# Designing an antibody Fv against an HTH cro/C1-type protein

The target is an HTH cro/C1-type domain-containing protein from Bdellovibrionota.

Target sequence: MKQDAKYDKKLKEFGMRVRSIREAKGWTLEQTEDYGWSNWQHLQKIESGKNVTLATIFKICEVFKIDPQTLFKD

Starting Fv, numbered sequentially along each chain: VH: EVQLVESGGGLVQPGGSLRLSCATSGFKFSGLLMSWVRQPPGKALEWLGFIRDKRSGETTEYSASVKGRFSISRDNSQSILYLQMNTLRAEDSATYYCARGNFGSTPRYYWGQGTSVTVSS VL: DIVMTQSPSSLAVSAGEKVTMSCKSSQSLLHKIANINLLAWYQQKPGQSPKLLIYWASERQSGVPDRFTGSGSGTDFTLTINGVQAEDLAVYYCKQSLDGPTFGGGTKLELK

Structure prediction before any mutation:
Amino acid sequence: MKQDAKYDKKLKEFGMRVRSIREAKGWTLEQTEDYGWSNWQHLQKIESGKNVTLATIFKICEVFKIDPQTLFKD
Amino acid sequence: EVQLVESGGGLVQPGGSLRLSCATSGFKFSGLLMSWVRQPPGKALEWLGFIRDKRSGETTEYSASVKGRFSISRDNSQSILYLQMNTLRAEDSATYYCARGNFGSTPRYYWGQGTSVTVSS
Amino acid sequence: DIVMTQSPSSLAVSAGEKVTMSCKSSQSLLHKIANINLLAWYQQKPGQSPKLLIYWASERQSGVPDRFTGSGSGTDFTLTINGVQAEDLAVYYCKQSLDGPTFGGGTKLELK
Repeated sequence: MKQDAKYDKKLKEFGMRVRSIREAKGWTLEQTEDYGWSNWQHLQKIESGKNVTLATIFKICEVFKIDPQTLFKD
Repeated sequence: EVQLVESGGGLVQPGGSLRLSCATSGFKFSGLLMSWVRQPPGKALEWLGFIRDKRSGETTEYSASVKGRFSISRDNSQSILYLQMNTLRAEDSATYYCARGNFGSTPRYYWGQGTSVTVSS
Repeated sequence: DIVMTQSPSSLAVSAGEKVTMSCKSSQSLLHKIANINLLAWYQQKPGQSPKLLIYWASERQSGVPDRFTGSGSGTDFTLTINGVQAEDLAVYYCKQSLDGPTFGGGTKLELK
């Protein structure tokens, strides 16, 4: 089910945060597969604001070696 | 082998324009963020701006010193990076380098050999 | 703007000596989410383009001799050369990439 428009801004903000982490590490989308991400096109959609499952959040934290809490800090 | 070769430098009068090119080979150019950096004679390096990879939207960011006067573009089909420099000033005289990667703080960051730009009357 | 301050501006040492140079930033360079310090060290030999030595404050770029060591975090960073060689004659720059990248003024290394 798609999220309603109320959450669209938050999803885009989350996606930009994920992009910021990837770019801070100096990784291209495709290079993330060298570090354990399985599908760079999925990551591209996440960075653009696509909604994610909790399992995907844990995968992000595992690949980028970050604390889950930091993904949601202001 | 990764190669970056800058060209298009030369002598130009104040207020003039110049377009630099950076021909690249040995890597997937369209998948990488590309940067421009300059070094005035005898002075420190200065970052000018970057352009993001194709899949990240090719957005650009510029240093305050050149914003509004310089623009960065890329031709992913030919693997060429460009720097358009307008309204040139004497303080823009420098060696200009193209660089692969984000801000030089990333793995596998590479620089070209540079092209010289002199702005004088 | 994040101001990067390098010291000393120059130094002269004999081959085989240990050298240490400092880079200080006006703000912390820690990317808190990624937990990395966005600080790099470059070497520029006379007549050459700059080359990356150290990234993420302490990680050596491929092909860089292990006599080069980067350390520090936050606002204070150090480049150390253990056993300087003649080929290390260069200017060394630090650079931050946390926010609108900026370089330090450089440290010139000369051999006696």

All structures and binding effects here are computed rather than measured, so they may be mistaken.

## Round 1: Heavy-chain Leu32Glu

Replacing heavy-chain Leu32 with Glu, in CDR-H1, gives a better predicted binder. The starting design has no reliable placement on the target, whereas the variant docks with Glu32 hydrogen-bonded to target Gln31. A carboxylate can accept a hydrogen bond from a glutamine amide, which leucine cannot do, and this may help settle the pose. The variant becomes the parent sequence, on which the next replacement is made.

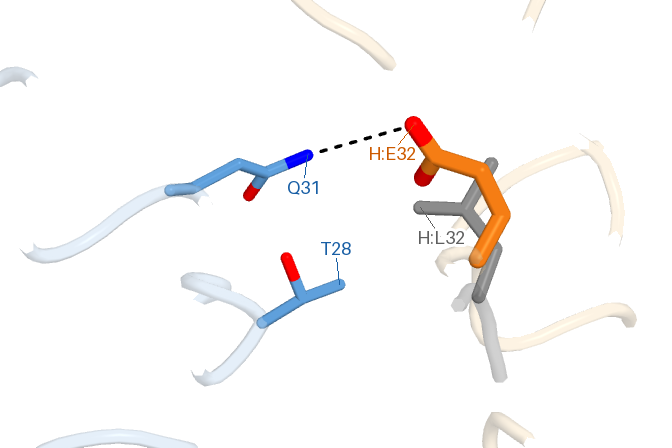
Heavy-chain Leu32Glu near target Thr28 and Gln31, with the old side chain in gray, the new one in orange and target residues in blue. These views use one predicted model apiece and draw its polar contacts as dashes; a bond that most other predictions lack is treated as absent in the text.

## Round 2: Heavy-chain Phe103His

In CDR-H3, heavy-chain Phe103His is predicted to be neutral. Phe103 rests against target Glu23, while the smaller, more polar histidine only grazes it. That packing seems to contribute little, since weakening it has no clear cost. The parent sequence keeps Phe103.

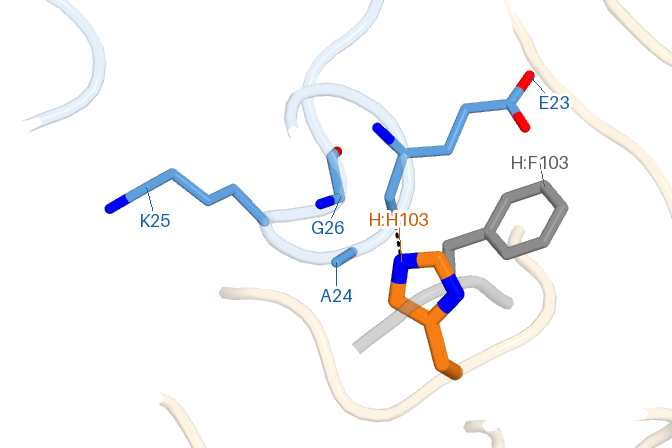
Heavy-chain Phe103His beside target Glu23, Ala24, Lys25 and Gly26.

## Round 3: Heavy-chain Gly104Asn

Predicted affinity holds about level with heavy-chain Gly104Asn, one position further along CDR-H3. Glycine has no lasting contact with the target. Asparagine brushes target Glu23 through Gly26, where a helix runs into a loop, but heavy-chain Phe103 loses its packing on Glu23. There appears to be room for a side chain here without much for it to grip, and Gly104 stays.

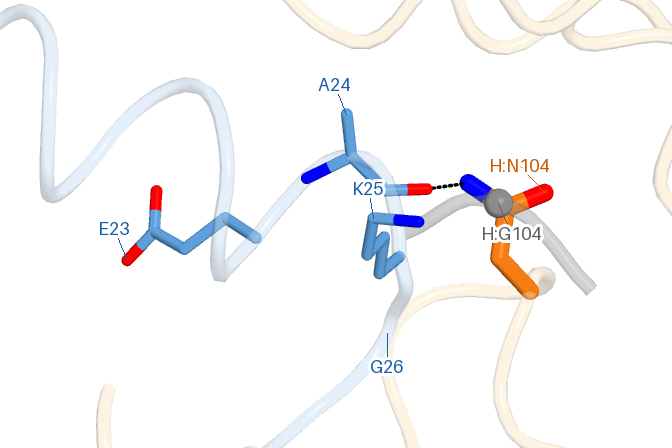
Heavy-chain Gly104Asn alongside target Glu23, Ala24, Lys25 and Gly26.

## Round 4: Light-chain Ile33Leu

The CDR-L1 replacement light-chain Ile33Leu is superior by the score. Both isomers lie against target Arg17, Ile21 and Thr70, a helical surface where a hydrophobic side chain can meet other nonpolar atoms. Leucine branches farther from the backbone and may fit that surface more comfortably.

Elsewhere, heavy-chain Arg108 gains a salt bridge with target Asp34, and light-chain His31 stops packing on Ile21. The benefit could therefore come partly from a shift in the wider interface. Leu33 joins the parent sequence.

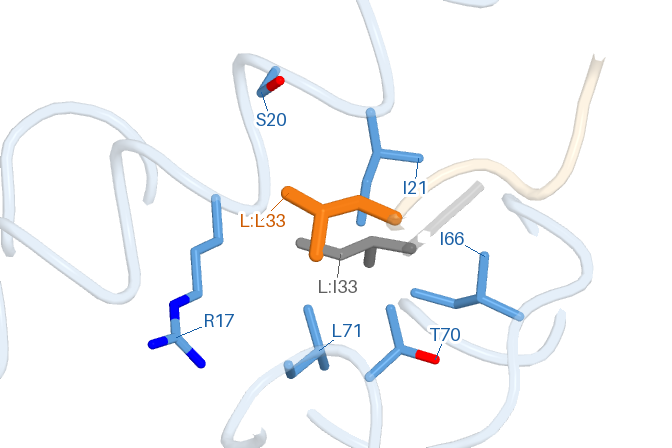
Light-chain Ile33Leu among target Arg17, Ser20, Ile21, Ile66, Thr70 and Leu71.

## Round 5: Heavy-chain Thr106Gln

Heavy-chain Thr106Gln, in CDR-H3, leaves predicted affinity essentially unchanged. Threonine only skims target Gly26, whereas the longer glutamine packs against it and hydrogen-bonds to its backbone. At the same time, heavy-chain Arg108 loses its packing on target Gln31. The gain and loss may cancel, and the replacement is not kept.

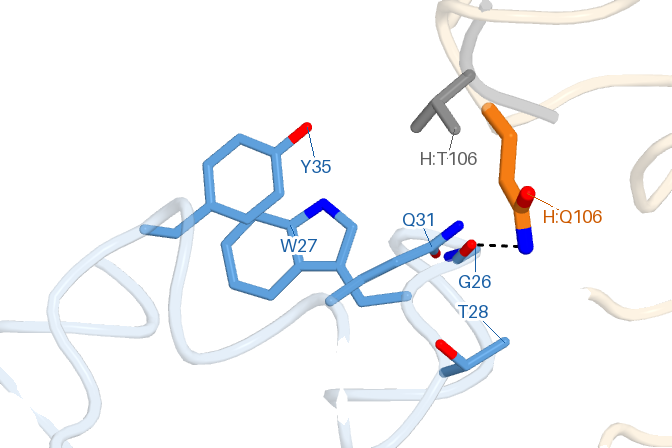
Heavy-chain Thr106Gln near target Gly26, Trp27, Thr28, Gln31 and Tyr35.

## Round 6: Heavy-chain Ser56Val

With heavy-chain Ser56Val in CDR-H2, the design is neither a better nor a poorer predicted binder. Serine's backbone hydrogen bond to target Arg19 gives way to valine packing on the same residue. Heavy-chain Thr106 also settles against target Gly26, and heavy-chain Arg52 is no longer close to the like-charged Arg19. These changes sound helpful but bring no net gain, perhaps because they only make up for the lost bond. Ser56 remains.

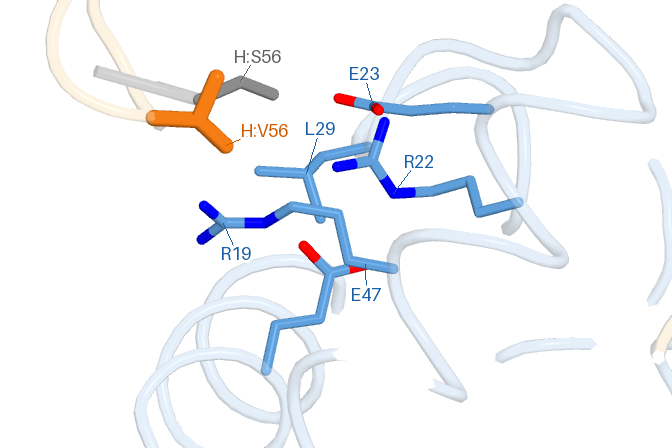
Heavy-chain Ser56Val with target Arg19, Arg22, Glu23, Leu29 and Glu47.

## Round 7: Heavy-chain Glu32Gln

Predicted affinity falls when heavy-chain Glu32 is replaced with Gln. In this comparison both residues make only glancing contact with target Thr28 and Gln31, and the hydrogen bond from round 1 is not evident even in the parent sequence. The contacts therefore do not explain the drop. Because the side chains are so similar in shape, the inference is that the carboxylate itself matters. Glu32 is retained.

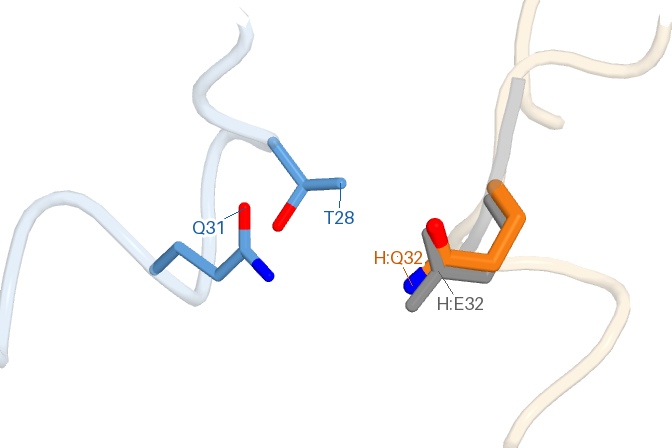
Heavy-chain Glu32Gln next to target Thr28 and Gln31.

## Round 8: Light-chain Ala34Pro

Light-chain Ala34Pro is predicted to be strongly deleterious. Alanine in this CDR-L1 position sits against target Ile21, but the proline variant cannot be docked with confidence. Proline restricts the backbone and removes its amide hydrogen, so it may distort the loop that also carries Leu33. The parent sequence keeps Ala34.

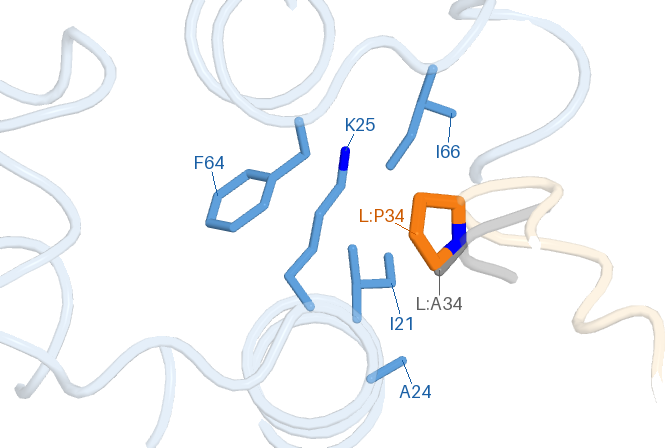
Light-chain Ala34Pro near target Ile21, Ala24, Lys25, Phe64 and Ile66.

## Round 9: Heavy-chain Ser56Glu and Phe103His, light-chain His31Gln

Together, heavy-chain Ser56Glu, heavy-chain Phe103His and light-chain His31Gln are predicted to be neutral. In place of serine's backbone bond to target Arg19, Glu56 forms salt bridges with Arg19 and Arg22 and packs on Leu29. It also comes close to target Glu23 and Glu47, so repulsion may offset the attraction on this surface of mixed charge.

Heavy-chain His103 gives up the packing on Glu23 and just reaches Gly26, whose backbone gains a hydrogen bond from heavy-chain Ser105. Light-chain Gln31 preserves histidine's packing on target Ala24, but bonds to the backbone of Ser20 instead of its side chain and no longer packs on it. The individual effects cannot be separated, and none of the replacements is carried forward.

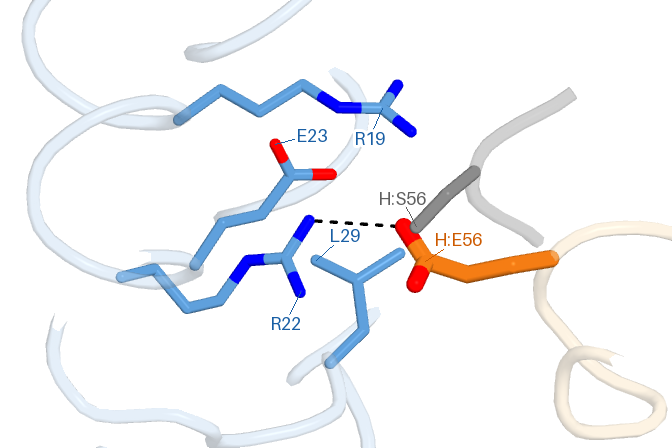
Heavy-chain Ser56Glu among target Arg19, Arg22, Glu23 and Leu29.

## Round 10: Light-chain Leu38Phe

Light-chain Leu38Phe, in CDR-L1, makes a far poorer predicted binder. Leucine lies against target Ala24, and with phenylalanine no dependable pose emerges. Alanine's short side chain brings the target helix close, so a rigid aromatic ring may be too bulky for the space. Leu38 stays.

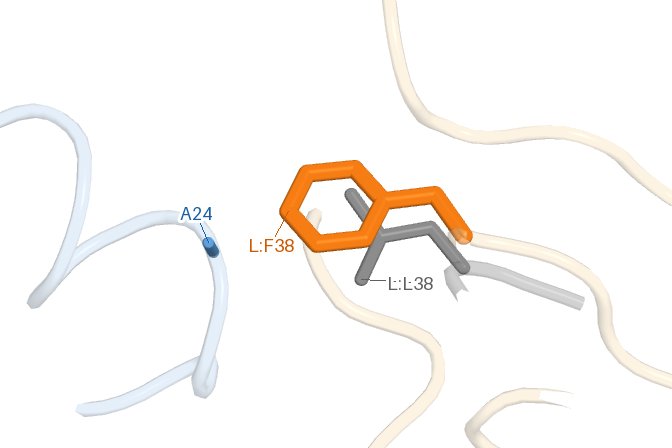
Light-chain Leu38Phe beside target Ala24.

## Round 11: Heavy-chain Ser56Lys, Thr59Trp and Phe103Tyr

The combination of heavy-chain Ser56Lys, Thr59Trp and Phe103Tyr is far inferior by the score. In the parent sequence, Ser56 bonds through its backbone to target Arg19, Thr59 grazes Arg19, and Phe103 rests on Glu23. The variant has no trustworthy pose to compare with these.

Lysine could be repelled by target Arg19 and Arg22, and tryptophan could crowd the same area, but no one replacement can be blamed. All are discarded.

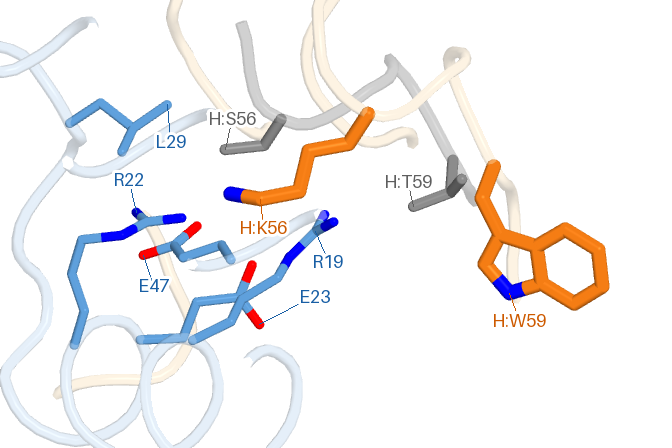
Heavy-chain Ser56Lys and Thr59Trp, laid onto the parent sequence's pose, near target Arg19, Arg22, Glu23, Leu29 and Glu47.

## Round 12: Heavy-chain Gly31Ser

Predicted affinity rises with heavy-chain Gly31Ser in CDR-H1. Glycine makes only faint contact with target Thr28, while serine hydrogen-bonds to it through its own backbone and packs on Glu30. Heavy-chain Thr106 also gains packing on target Gly26. Serine is less flexible than glycine and may hold the loop in a shape suited to that bond, while staying small enough for a close approach. Ser31 enters the parent sequence.

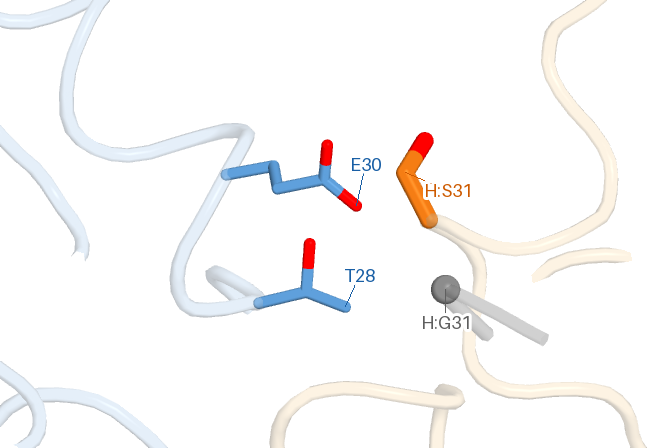
Heavy-chain Gly31Ser next to target Thr28 and Glu30.

## Round 13: Heavy-chain Arg55Gly and Pro107Asp, light-chain Pro101Ala

Heavy-chain Arg55Gly, heavy-chain Pro107Asp and light-chain Pro101Ala are jointly predicted to be beneficial. In CDR-H2, Gly55 loses arginine's packing on target Leu29, Glu30 and Trp40 but keeps the backbone hydrogen bond to Gln44. Asp107 in CDR-H3 loses proline's slight contact with target Tyr35, and light-chain position 101 in CDR-L3 has no stable target contact before or after.

The new contacts appear elsewhere. Heavy-chain Asp53 hydrogen-bonds to the backbone of target Leu29, heavy-chain Ser56 to Arg22, and light-chain His31 to the backbone of Ser20, although heavy-chain Thr106 stops packing on Gly26. Removing the large arginine may let CDR-H2 sit closer, and removing the prolines may relax their loops. The credit belongs to the set, which is carried forward whole.

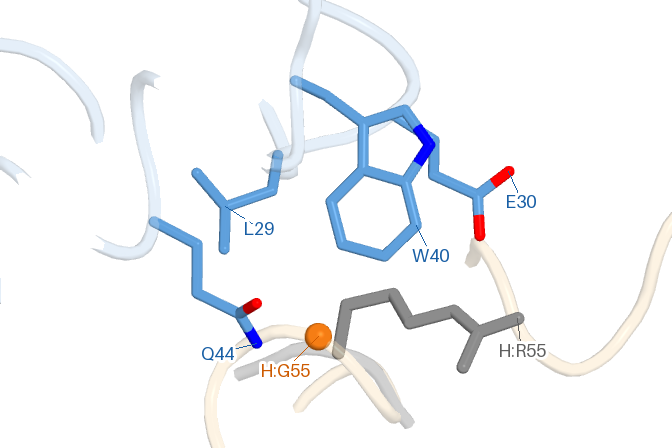
Heavy-chain Arg55Gly near target Leu29, Glu30, Trp40 and Gln44.

## Round 14: Heavy-chain Leu33Ile, light-chain His31Gly and Leu38Met

With heavy-chain Leu33Ile, light-chain His31Gly and light-chain Leu38Met, predicted affinity falls sharply. Heavy-chain Ile33 packs on target Thr28 more fully than leucine does, and light-chain Met38 still meets Ala24. Light-chain Gly31, however, loses histidine's hydrogen bonds to target Ser20 and its packing on Ser20 and Ala24.

The loss spreads along CDR-L1, as light-chain Leu33 comes away from target Thr70, Ala34 from Ile21, and Ile36 from Ala24. This suggests that His31 anchors the loop, though its replacement is not tested alone. The parent sequence is unchanged.

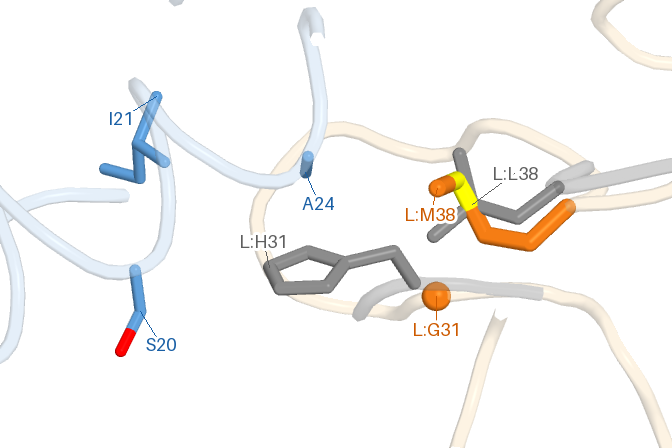
Light-chain His31Gly and Leu38Met with target Ser20, Ile21 and Ala24.

## Round 15: Heavy-chain Asn102Gln

Heavy-chain Asn102Gln, in CDR-H3, is about level with the parent sequence by the score. Asparagine lightly touches target Glu23 and Gly26, and the longer glutamine makes no persistent contact. Those marginal contacts appear dispensable, and Asn102 stays.

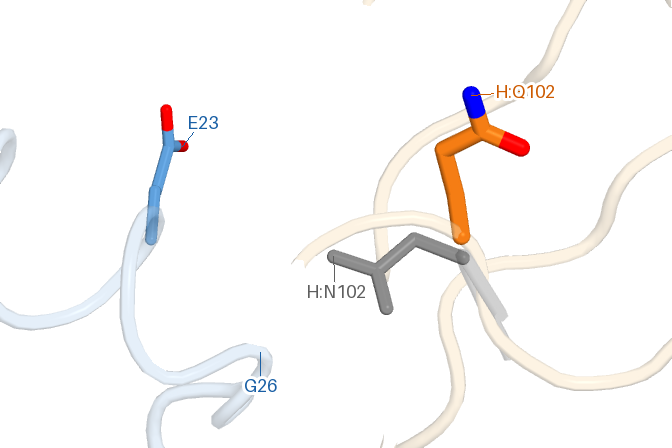
Heavy-chain Asn102Gln near target Glu23 and Gly26.

## The resulting design

The best design is the one from round 13, a far better predicted binder than the start, with a confidently modelled interface. It carries heavy-chain Gly31Ser, Leu32Glu, Arg55Gly and Pro107Asp, plus light-chain Ile33Leu and Pro101Ala.

Final sequence: VH: EVQLVESGGGLVQPGGSLRLSCATSGFKFSSELMSWVRQPPGKALEWLGFIRDKGSGETTEYSASVKGRFSISRDNSQSILYLQMNTLRAEDSATYYCARGNFGSTDRYYWGQGTSVTVSS VL: DIVMTQSPSSLAVSAGEKVTMSCKSSQSLLHKLANINLLAWYQQKPGQSPKLLIYWASERQSGVPDRFTGSGSGTDFTLTINGVQAEDLAVYYCKQSLDGATFGGGTKLELK

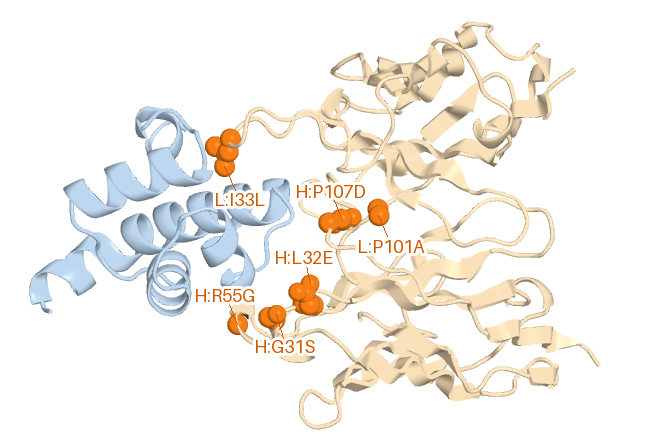
The whole final complex, with the target in pale blue, the binder in pale orange and side chains that differ from the start as orange spheres.

## What this target wants from a binder

On the light chain, the predictions favor a close-fitting, mostly aliphatic CDR-L1. Leu33 covers target Arg17, Ile21 and Thr70, Ala34 meets Ile21, and Ile36 and Leu38 lie against Ala24. Trp56 of CDR-L2 joins Ile36 on target Lys25. Position 31 seems to need a side chain that can both pack and hydrogen-bond near target Ser20, as histidine does.

On the heavy chain, they favor polar contacts. CDR-H1 offers a small Ser31 to target Thr28, an acidic Glu32 to Gln31, and Lys28 for a salt bridge with Glu30. In CDR-H2, Asp53, Gly55 and Ser56 hydrogen-bond to target Leu29, Gln44, Arg19 and Arg22, while Arg52 pairs with Glu23 despite lying near Arg19. In CDR-H3, Arg108 pairs with target Asp34, and the replacements tried at positions 102, 103, 104 and 106 gain nothing on their own.

The predictions argue against proline at light-chain 34, phenylalanine at light-chain 38 and exchanging the acid at heavy-chain 32 for its amide. With less certainty, since these changes come in combinations, they also disfavor glycine at light-chain 31 and extra positive charge or bulk facing target Arg19.